# Side-chain substitutions in a nanobody directed at a Fusobacterium Crp/Fnr regulator

The target is a Crp/Fnr family transcriptional regulator from Fusobacterium, possibly a single domain of it: MKEKIEFLKRLPLFFNLNDEEILKVLKFFNGYEKKFSKNNFVFEIGKPIDKIGIILSGEINIIKEDYWGNRNILNKFVKGNIFGEVFAISKSLPLNIAVETSCETTILFLDFSNFSLNSTCIDIEINKFLSNIFAISLKKNILLTEKIEHITKKSIREKILSYLSTMALKKNSNNFDIPFDRQELADYLSVERSALSRELSSMKKDGIIDYKKNNFILHK

The starting binder is a 117-residue nanobody: QVQLQESGGGLVQAGGSLRLSCAASGSSVSDLTVGWYRQAPGKQRELVAVIADGLTNYADSVKGRFTISRDNAKNTVYLQMDSLRPEDTAVYYCNAFLTRGDDGDYWGQGTQVTVSS

The site combines helical residues (Lys9, Arg10, Lys139, Lys171) with loop residues (Pro12, Phe15, Asn16, Lys79, Phe180). Initially, binder Tyr37, Asn95, Phe97 and Asp105 surround target Arg10, while CDR2 covers target Pro12 and Phe15. Numbering is sequential along each chain, not by an antibody scheme.

All structures and outcomes here are model predictions, and none is an experimental measurement. Each candidate is built from and compared with the incumbent, the best design so far.

## 1. Positions 50 and 57

With p.Val50Pro/p.Asn57Gln, predicted affinity decreases, and the incumbent stays. In CDR2, Val50 packs against target Arg10 and Phe15, while Asn57 touches Phe15 and hydrogen-bonds to the backbone of target Lys9 and Asn16. The candidate cannot be docked reliably. Proline may distort the backbone, or glutamine may overreach those partners; the effects cannot be separated.

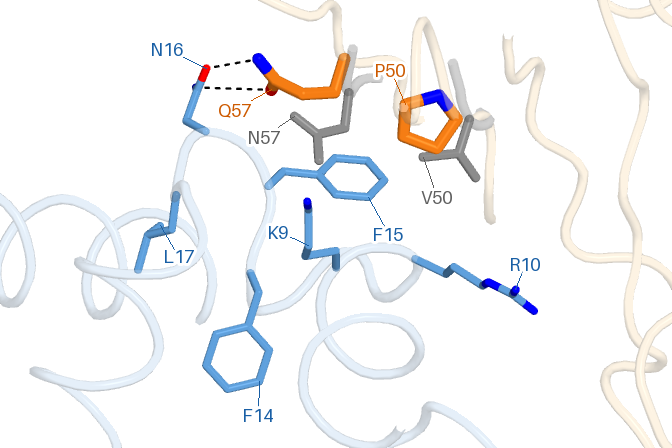
p.Val50Pro/p.Asn57Gln near target Lys9, Arg10, Phe15 and Asn16, with old side chains gray, new ones orange and target residues blue. In every panel, a dashed line is a polar contact in that particular model; the text goes by what most predictions agree on, which may be fewer bonds.

## 2. Positions 27 and 100

The pair p.Ser27Thr/p.Arg100Met leaves predicted affinity essentially unchanged and is not retained. In CDR1, Thr27 grazes target Lys171, where serine had no stable contact. In CDR3, Met100 trades arginine's packing on target Phe180 for glancing contacts with Leu143, Pro179 and Phe180. Shifts in CDR2 bring both gains and losses.

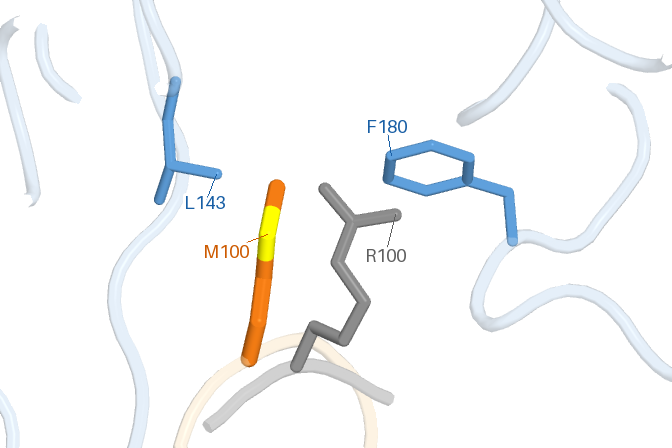
p.Arg100Met near target Leu143 and Phe180, with the old binder superposed on the new pose.

## 3. Position 102

The calculation is indifferent to p.Asp102Gly, so the incumbent stands. Neither aspartate nor glycine at this CDR3 position makes lasting contact with the target, which suggests that the side chain contributes little in this design.

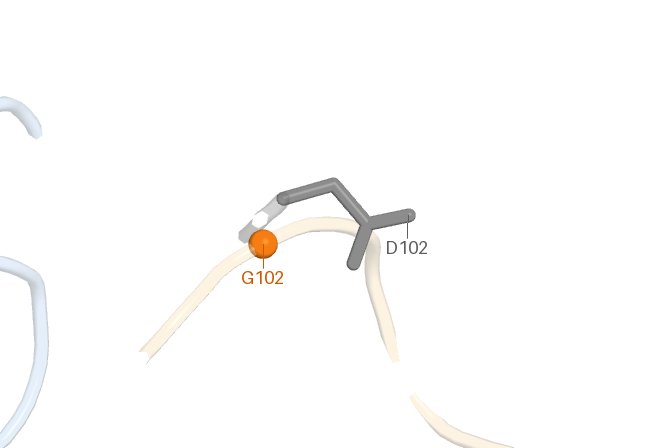
p.Asp102Gly, with no target residue close enough to be drawn.

## 4. Position 55

The substitution p.Leu55Trp is expected to reduce affinity and is discarded. Leu55 of CDR2 rests on target Pro12, Phe15 and Ala135, whereas the tryptophan variant has no dependable pose. A large, rigid indole may fit this patch poorly despite being hydrophobic.

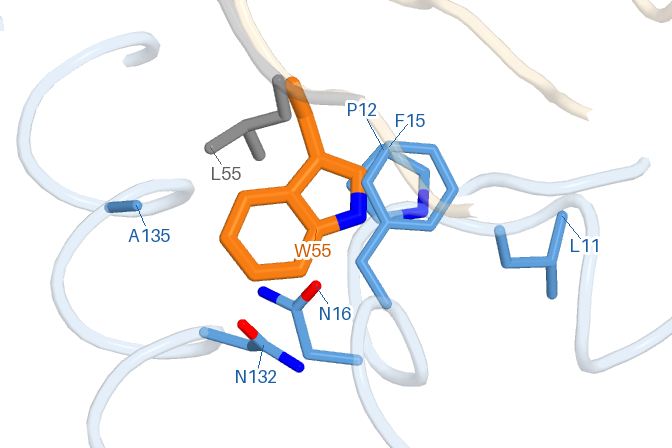
p.Leu55Trp superposed on the earlier pose, near target Pro12, Phe15, Asn132 and Ala135.

## 5. Positions 28 and 100

Predicted affinity increases with p.Ser28Asp/p.Arg100Lys, which becomes the incumbent. Asp28 in CDR1 keeps serine's packing against target Lys171 and adds a salt bridge to it. Lys100 gives up arginine's packing on target Phe180 and only brushes Lys76, Val78 and Glu184. The new charge pair is the likelier explanation, although neither substitution is tested alone.

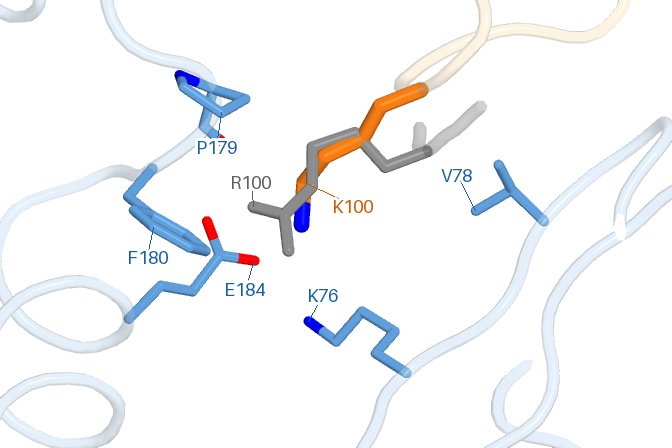
p.Arg100Lys near target Lys76, Val78, Phe180 and Glu184.

## 6. Positions 30, 97, 99 and 103

Together, p.Ser30Phe/p.Phe97Leu/p.Thr99Val/p.Asp103Ser have no appreciable predicted effect, and none is kept. Phe30 in CDR1 packs on target Lys170 and Lys171, the latter only grazed by serine. In CDR3, Leu97 contacts target Lys79 in place of phenylalanine's partners, Phe7 and Arg10, while positions 99 and 103 remain marginal. A gain in one loop may offset a loss in the other.

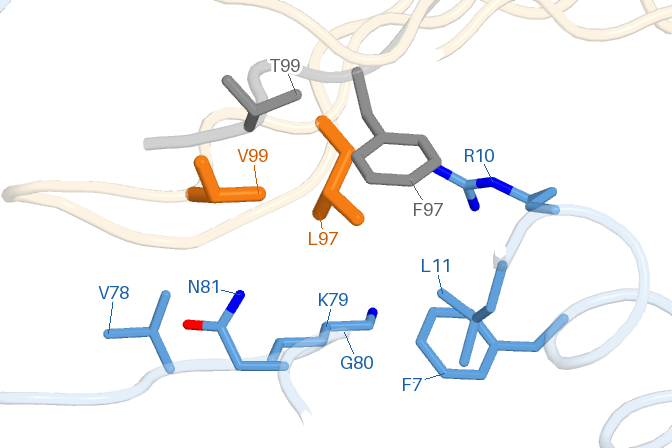
p.Phe97Leu/p.Thr99Val near target Phe7, Arg10, Val78, Lys79 and Asn81.

## 7. Position 97

The calculation disfavors p.Phe97Ile, and Phe97 stays. Isoleucine still packs on target Arg10 but no longer reaches Phe7. Binder Ala52 also loses target Pro12, and binder Asn57 its hydrogen bond to Asn16. A shorter, branched side chain apparently cannot replace the flat ring.

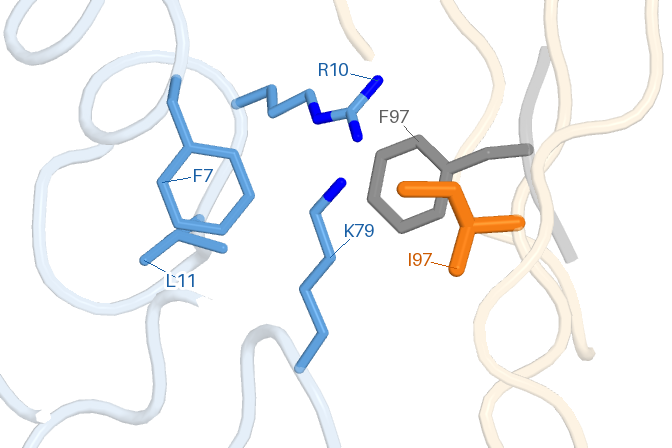
p.Phe97Ile near target Phe7, Arg10, Leu11 and Lys79.

## 8. Positions 53 and 105

With p.Asp53Ile/p.Asp105His, predicted affinity decreases sharply, and the candidate is dropped. In the incumbent, Asp53 of CDR2 only skims target Lys139, whereas Asp105 of CDR3 forms salt bridges with target Arg10 and Lys79. No reliable complex emerges once both acids are gone. Losing the bridges is the more plausible cause, but the pair does not isolate it.

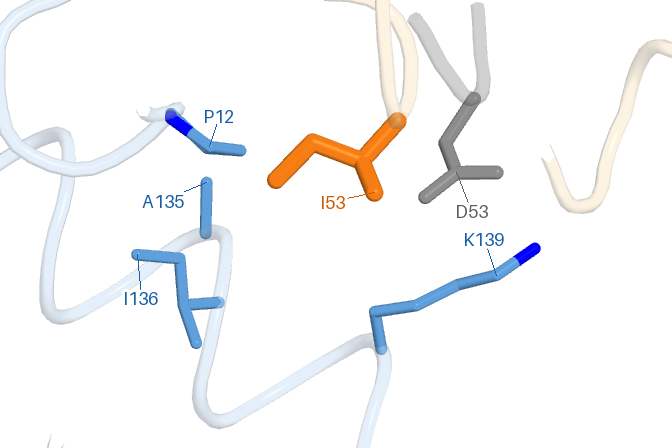
p.Asp53Ile near target Pro12, Ala135, Ile136 and Lys139.

## 9. Position 97

The substitution p.Phe97Asp is expected to hurt affinity and is not adopted. Aspartate loses the ring's packing on target Phe7 and makes only slight contact with Arg10, forming no salt bridge. Binder Leu47 gains contact with target Glu6, and binder Ala52 shifts from Pro12 to Phe15. Even beside an arginine, charge seems a poor replacement for packing here.

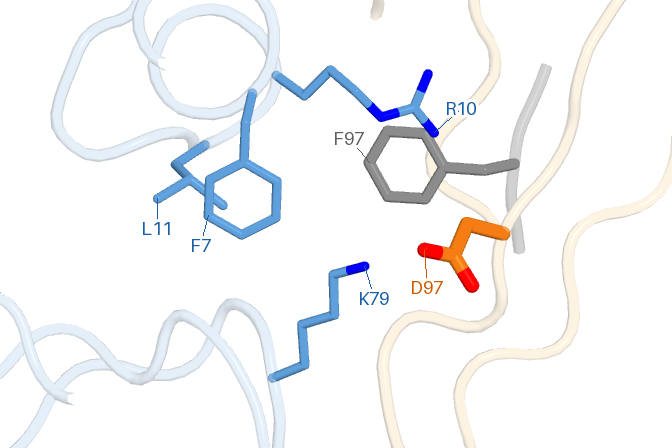
p.Phe97Asp near target Phe7, Arg10, Leu11 and Lys79.

## 10. Positions 53, 57, 96 and 97

The combination p.Asp53Arg/p.Asn57Val/p.Ala96Ser/p.Phe97Tyr is strongly disfavored by the calculation, leaving the incumbent in place. Without a trustworthy pose, explanations are tentative. Arg53 would bring positive charge near target Lys139, Val57 cannot make asparagine's side-chain hydrogen bond to the target Asn16 backbone, and Tyr97 adds a hydroxyl to the ring against target Phe7 and Arg10. Binder Ala96 has no stable contact to lose.

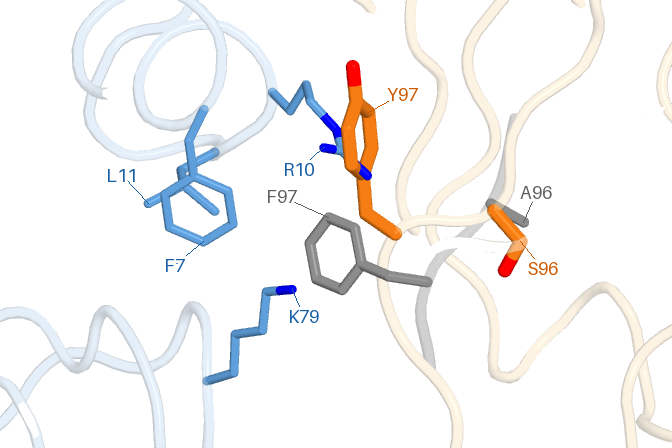
p.Ala96Ser/p.Phe97Tyr superposed on the earlier pose, near target Phe7, Arg10 and Lys79.

## 11. Position 55

The substitution p.Leu55Arg is expected to enhance affinity and is carried forward. In the incumbent, leucine packs only on target Phe15. Arginine keeps that contact, reaches Ala135, and hydrogen-bonds to Asn132 and the Pro12 backbone. Unlike tryptophan, its flexible chain can probably lie along the nonpolar patch while its tip finds polar partners.

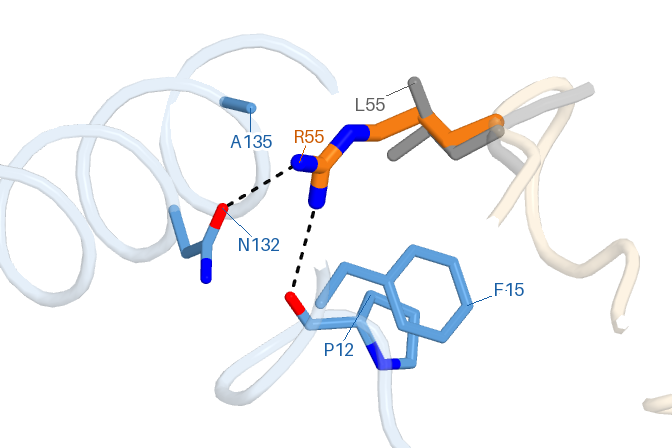
p.Leu55Arg near target Pro12, Phe15, Asn132 and Ala135.

## 12. Position 105

Predicted affinity decreases steeply with p.Asp105Tyr, so Asp105 is retained. The substitution removes the salt bridge to target Arg10, and the candidate cannot be placed with confidence. This single change, like the histidine-containing candidate 8, suggests that the position needs a compact, negatively charged side chain.

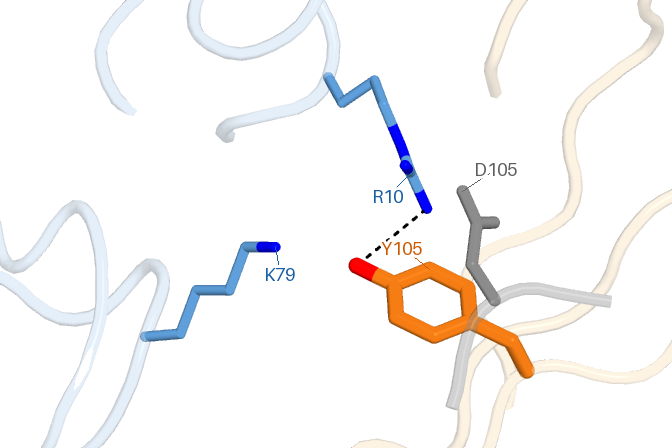
p.Asp105Tyr near target Arg10 and Lys79.

## 13. Positions 33, 55, 98 and 101

The calculation favors p.Thr33Val/p.Arg55Glu/p.Leu98Ser/p.Gly101Thr, and this candidate becomes the incumbent. Val33 in CDR1 packs on target Arg10, which threonine only grazed. Glu55 gives up arginine's hydrogen bonds and Ala135 contact, but stays on target Phe15 and forms a salt bridge with Lys139. Ser98 and Thr101 remain peripheral, near target Val78.

Elsewhere, the binder Asp53 backbone hydrogen-bonds to target Lys139 and binder Phe97 reaches Gly80, while binder Asp103 loses its hold on Gly58 and Lys79. No single substitution can be credited.

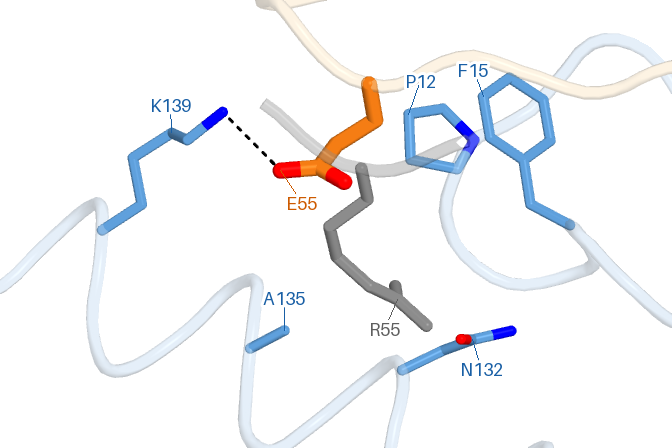
p.Arg55Glu near target Pro12, Phe15, Asn132 and Lys139.

## 14. Position 102

In this background, p.Asp102Gly is expected to help affinity, and it is kept. Asp102 now packs on target Gly58 and Val78, whereas glycine only brushes Val78 and Lys79. Meanwhile, binder Lys100 gains a salt bridge with target Glu184, perhaps because glycine lets CDR3 rearrange. The same substitution was neutral in candidate 3, so its value appears to depend on the surrounding loop.

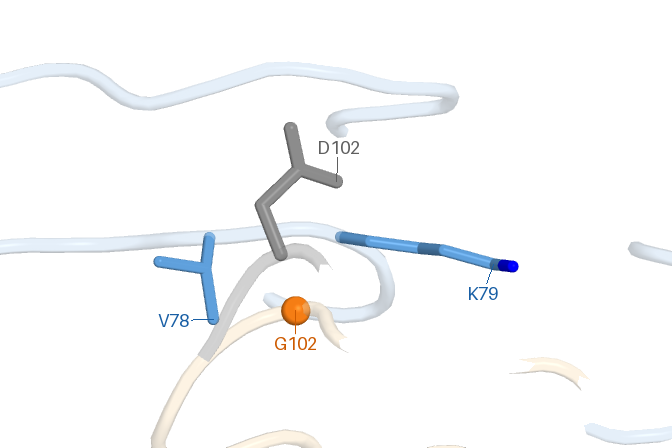
p.Asp102Gly near target Val78 and Lys79, with the old binder superposed on the new pose.

## 15. Position 97

On its own, p.Phe97Tyr is expected to reduce affinity, and the incumbent remains. Phe97 packs on target Phe7, Arg10, Lys79 and Gly80. Tyrosine adds a hydrogen bond to the Arg10 backbone but loses Phe7 and Gly80. Binder Asp28, Ala52 and Asp53 lose contacts, and binder Glu46 approaches the like-charged target Glu6. Accommodating the hydroxyl seems to displace the wider interface.

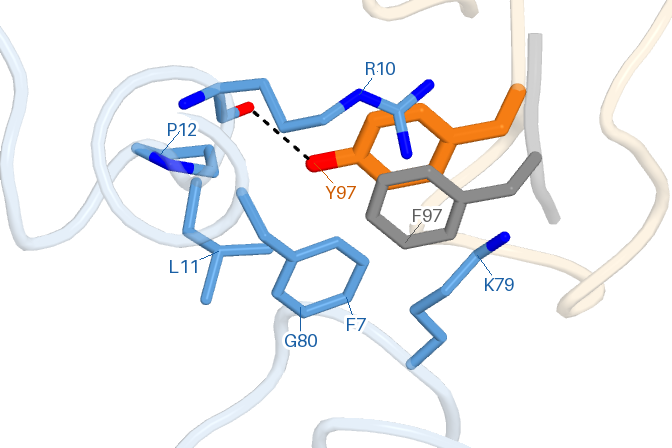
p.Phe97Tyr near target Phe7, Arg10, Lys79 and Gly80.

## 16. Position 53

Predicted affinity is about the same with p.Asp53Ser, which is not taken up. Both residues hydrogen-bond to target Lys139 through their backbone, which probably explains why the carboxylate is dispensable.

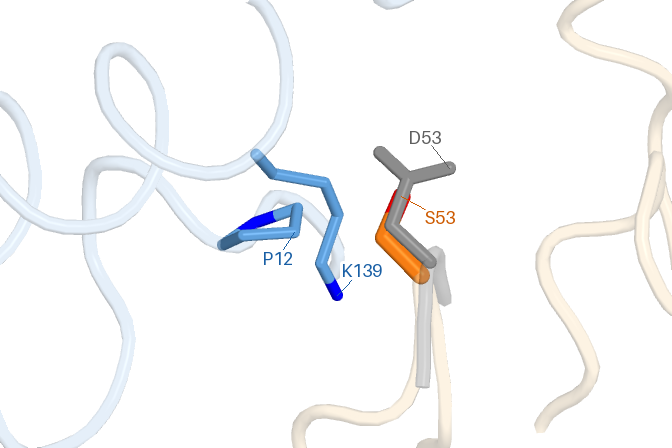
p.Asp53Ser near target Pro12 and Lys139.

## 17. Position 97

Alone, p.Phe97Leu is strongly disfavored by the calculation, and phenylalanine is kept. Leucine holds target Lys79 but loses Phe7, Arg10 and Gly80, and binder Asp28 loses target Pro179. It seems unable to span the surface that the ring covers. In candidate 6, the accompanying substitutions or the different background may have concealed this cost.

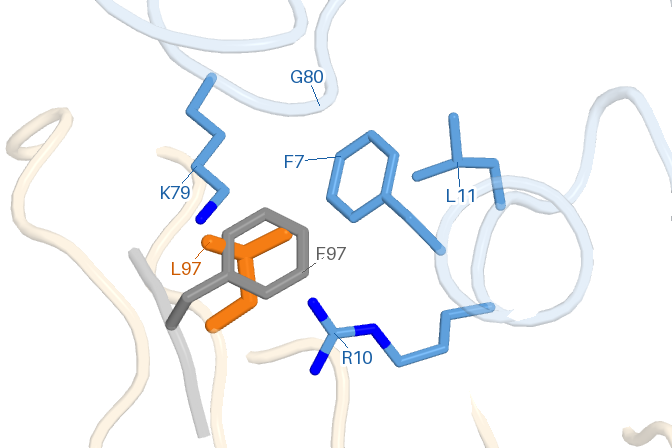
p.Phe97Leu near target Phe7, Arg10, Lys79 and Gly80.

## The resulting design and the preferences of the site

The best design is candidate 14: QVQLQESGGGLVQAGGSLRLSCAASGSDVSDLVVGWYRQAPGKQRELVAVIADGETNYADSVKGRFTISRDNAKNTVYLQMDSLRPEDTAVYYCNAFSTKTGDGDYWGQGTQVTVSS

It carries p.Ser28Asp/p.Thr33Val/p.Arg55Glu/p.Leu98Ser/p.Arg100Lys/p.Gly101Thr/p.Asp102Gly as accumulated changes, with Glu55 replacing the original leucine by way of arginine. The calculation strongly favors it over the start and models its interface with confidence.

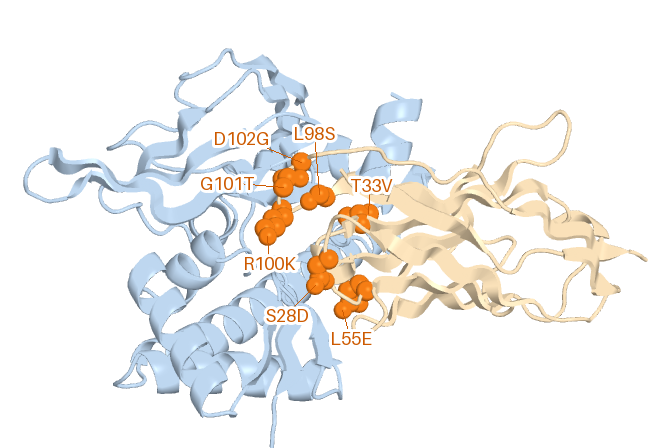
The final complex, with the target pale blue, the binder pale orange and side chains that differ from the start as orange spheres.

The predictions favor a binder organized around target Arg10. Binder Tyr37 and Asn95 hydrogen-bond to it, Val33 and Val50 pack against it, and Asp105 forms salt bridges with both it and target Lys79. Position 97 calls for phenylalanine, which covers target Phe7, Arg10, Lys79 and Gly80.

Around target Phe15, the calculations support keeping binder Val50 and Asn57, although these were changed only in combinations. Position 55 suits a flexible side chain with a polar end, either arginine or glutamate; the Glu55 bridge to target Lys139 is absent from the final model, while its Phe15 packing persists. Position 53 accepts aspartate or serine.

At the margins, the favored designs pair binder Asp28 with target Lys171 and, with glycine at 102, binder Lys100 with target Glu184. The predictions argue against isoleucine, leucine, aspartate or tyrosine at 97, tryptophan at 55, and exchanging the carboxylate at 105 for an aromatic ring.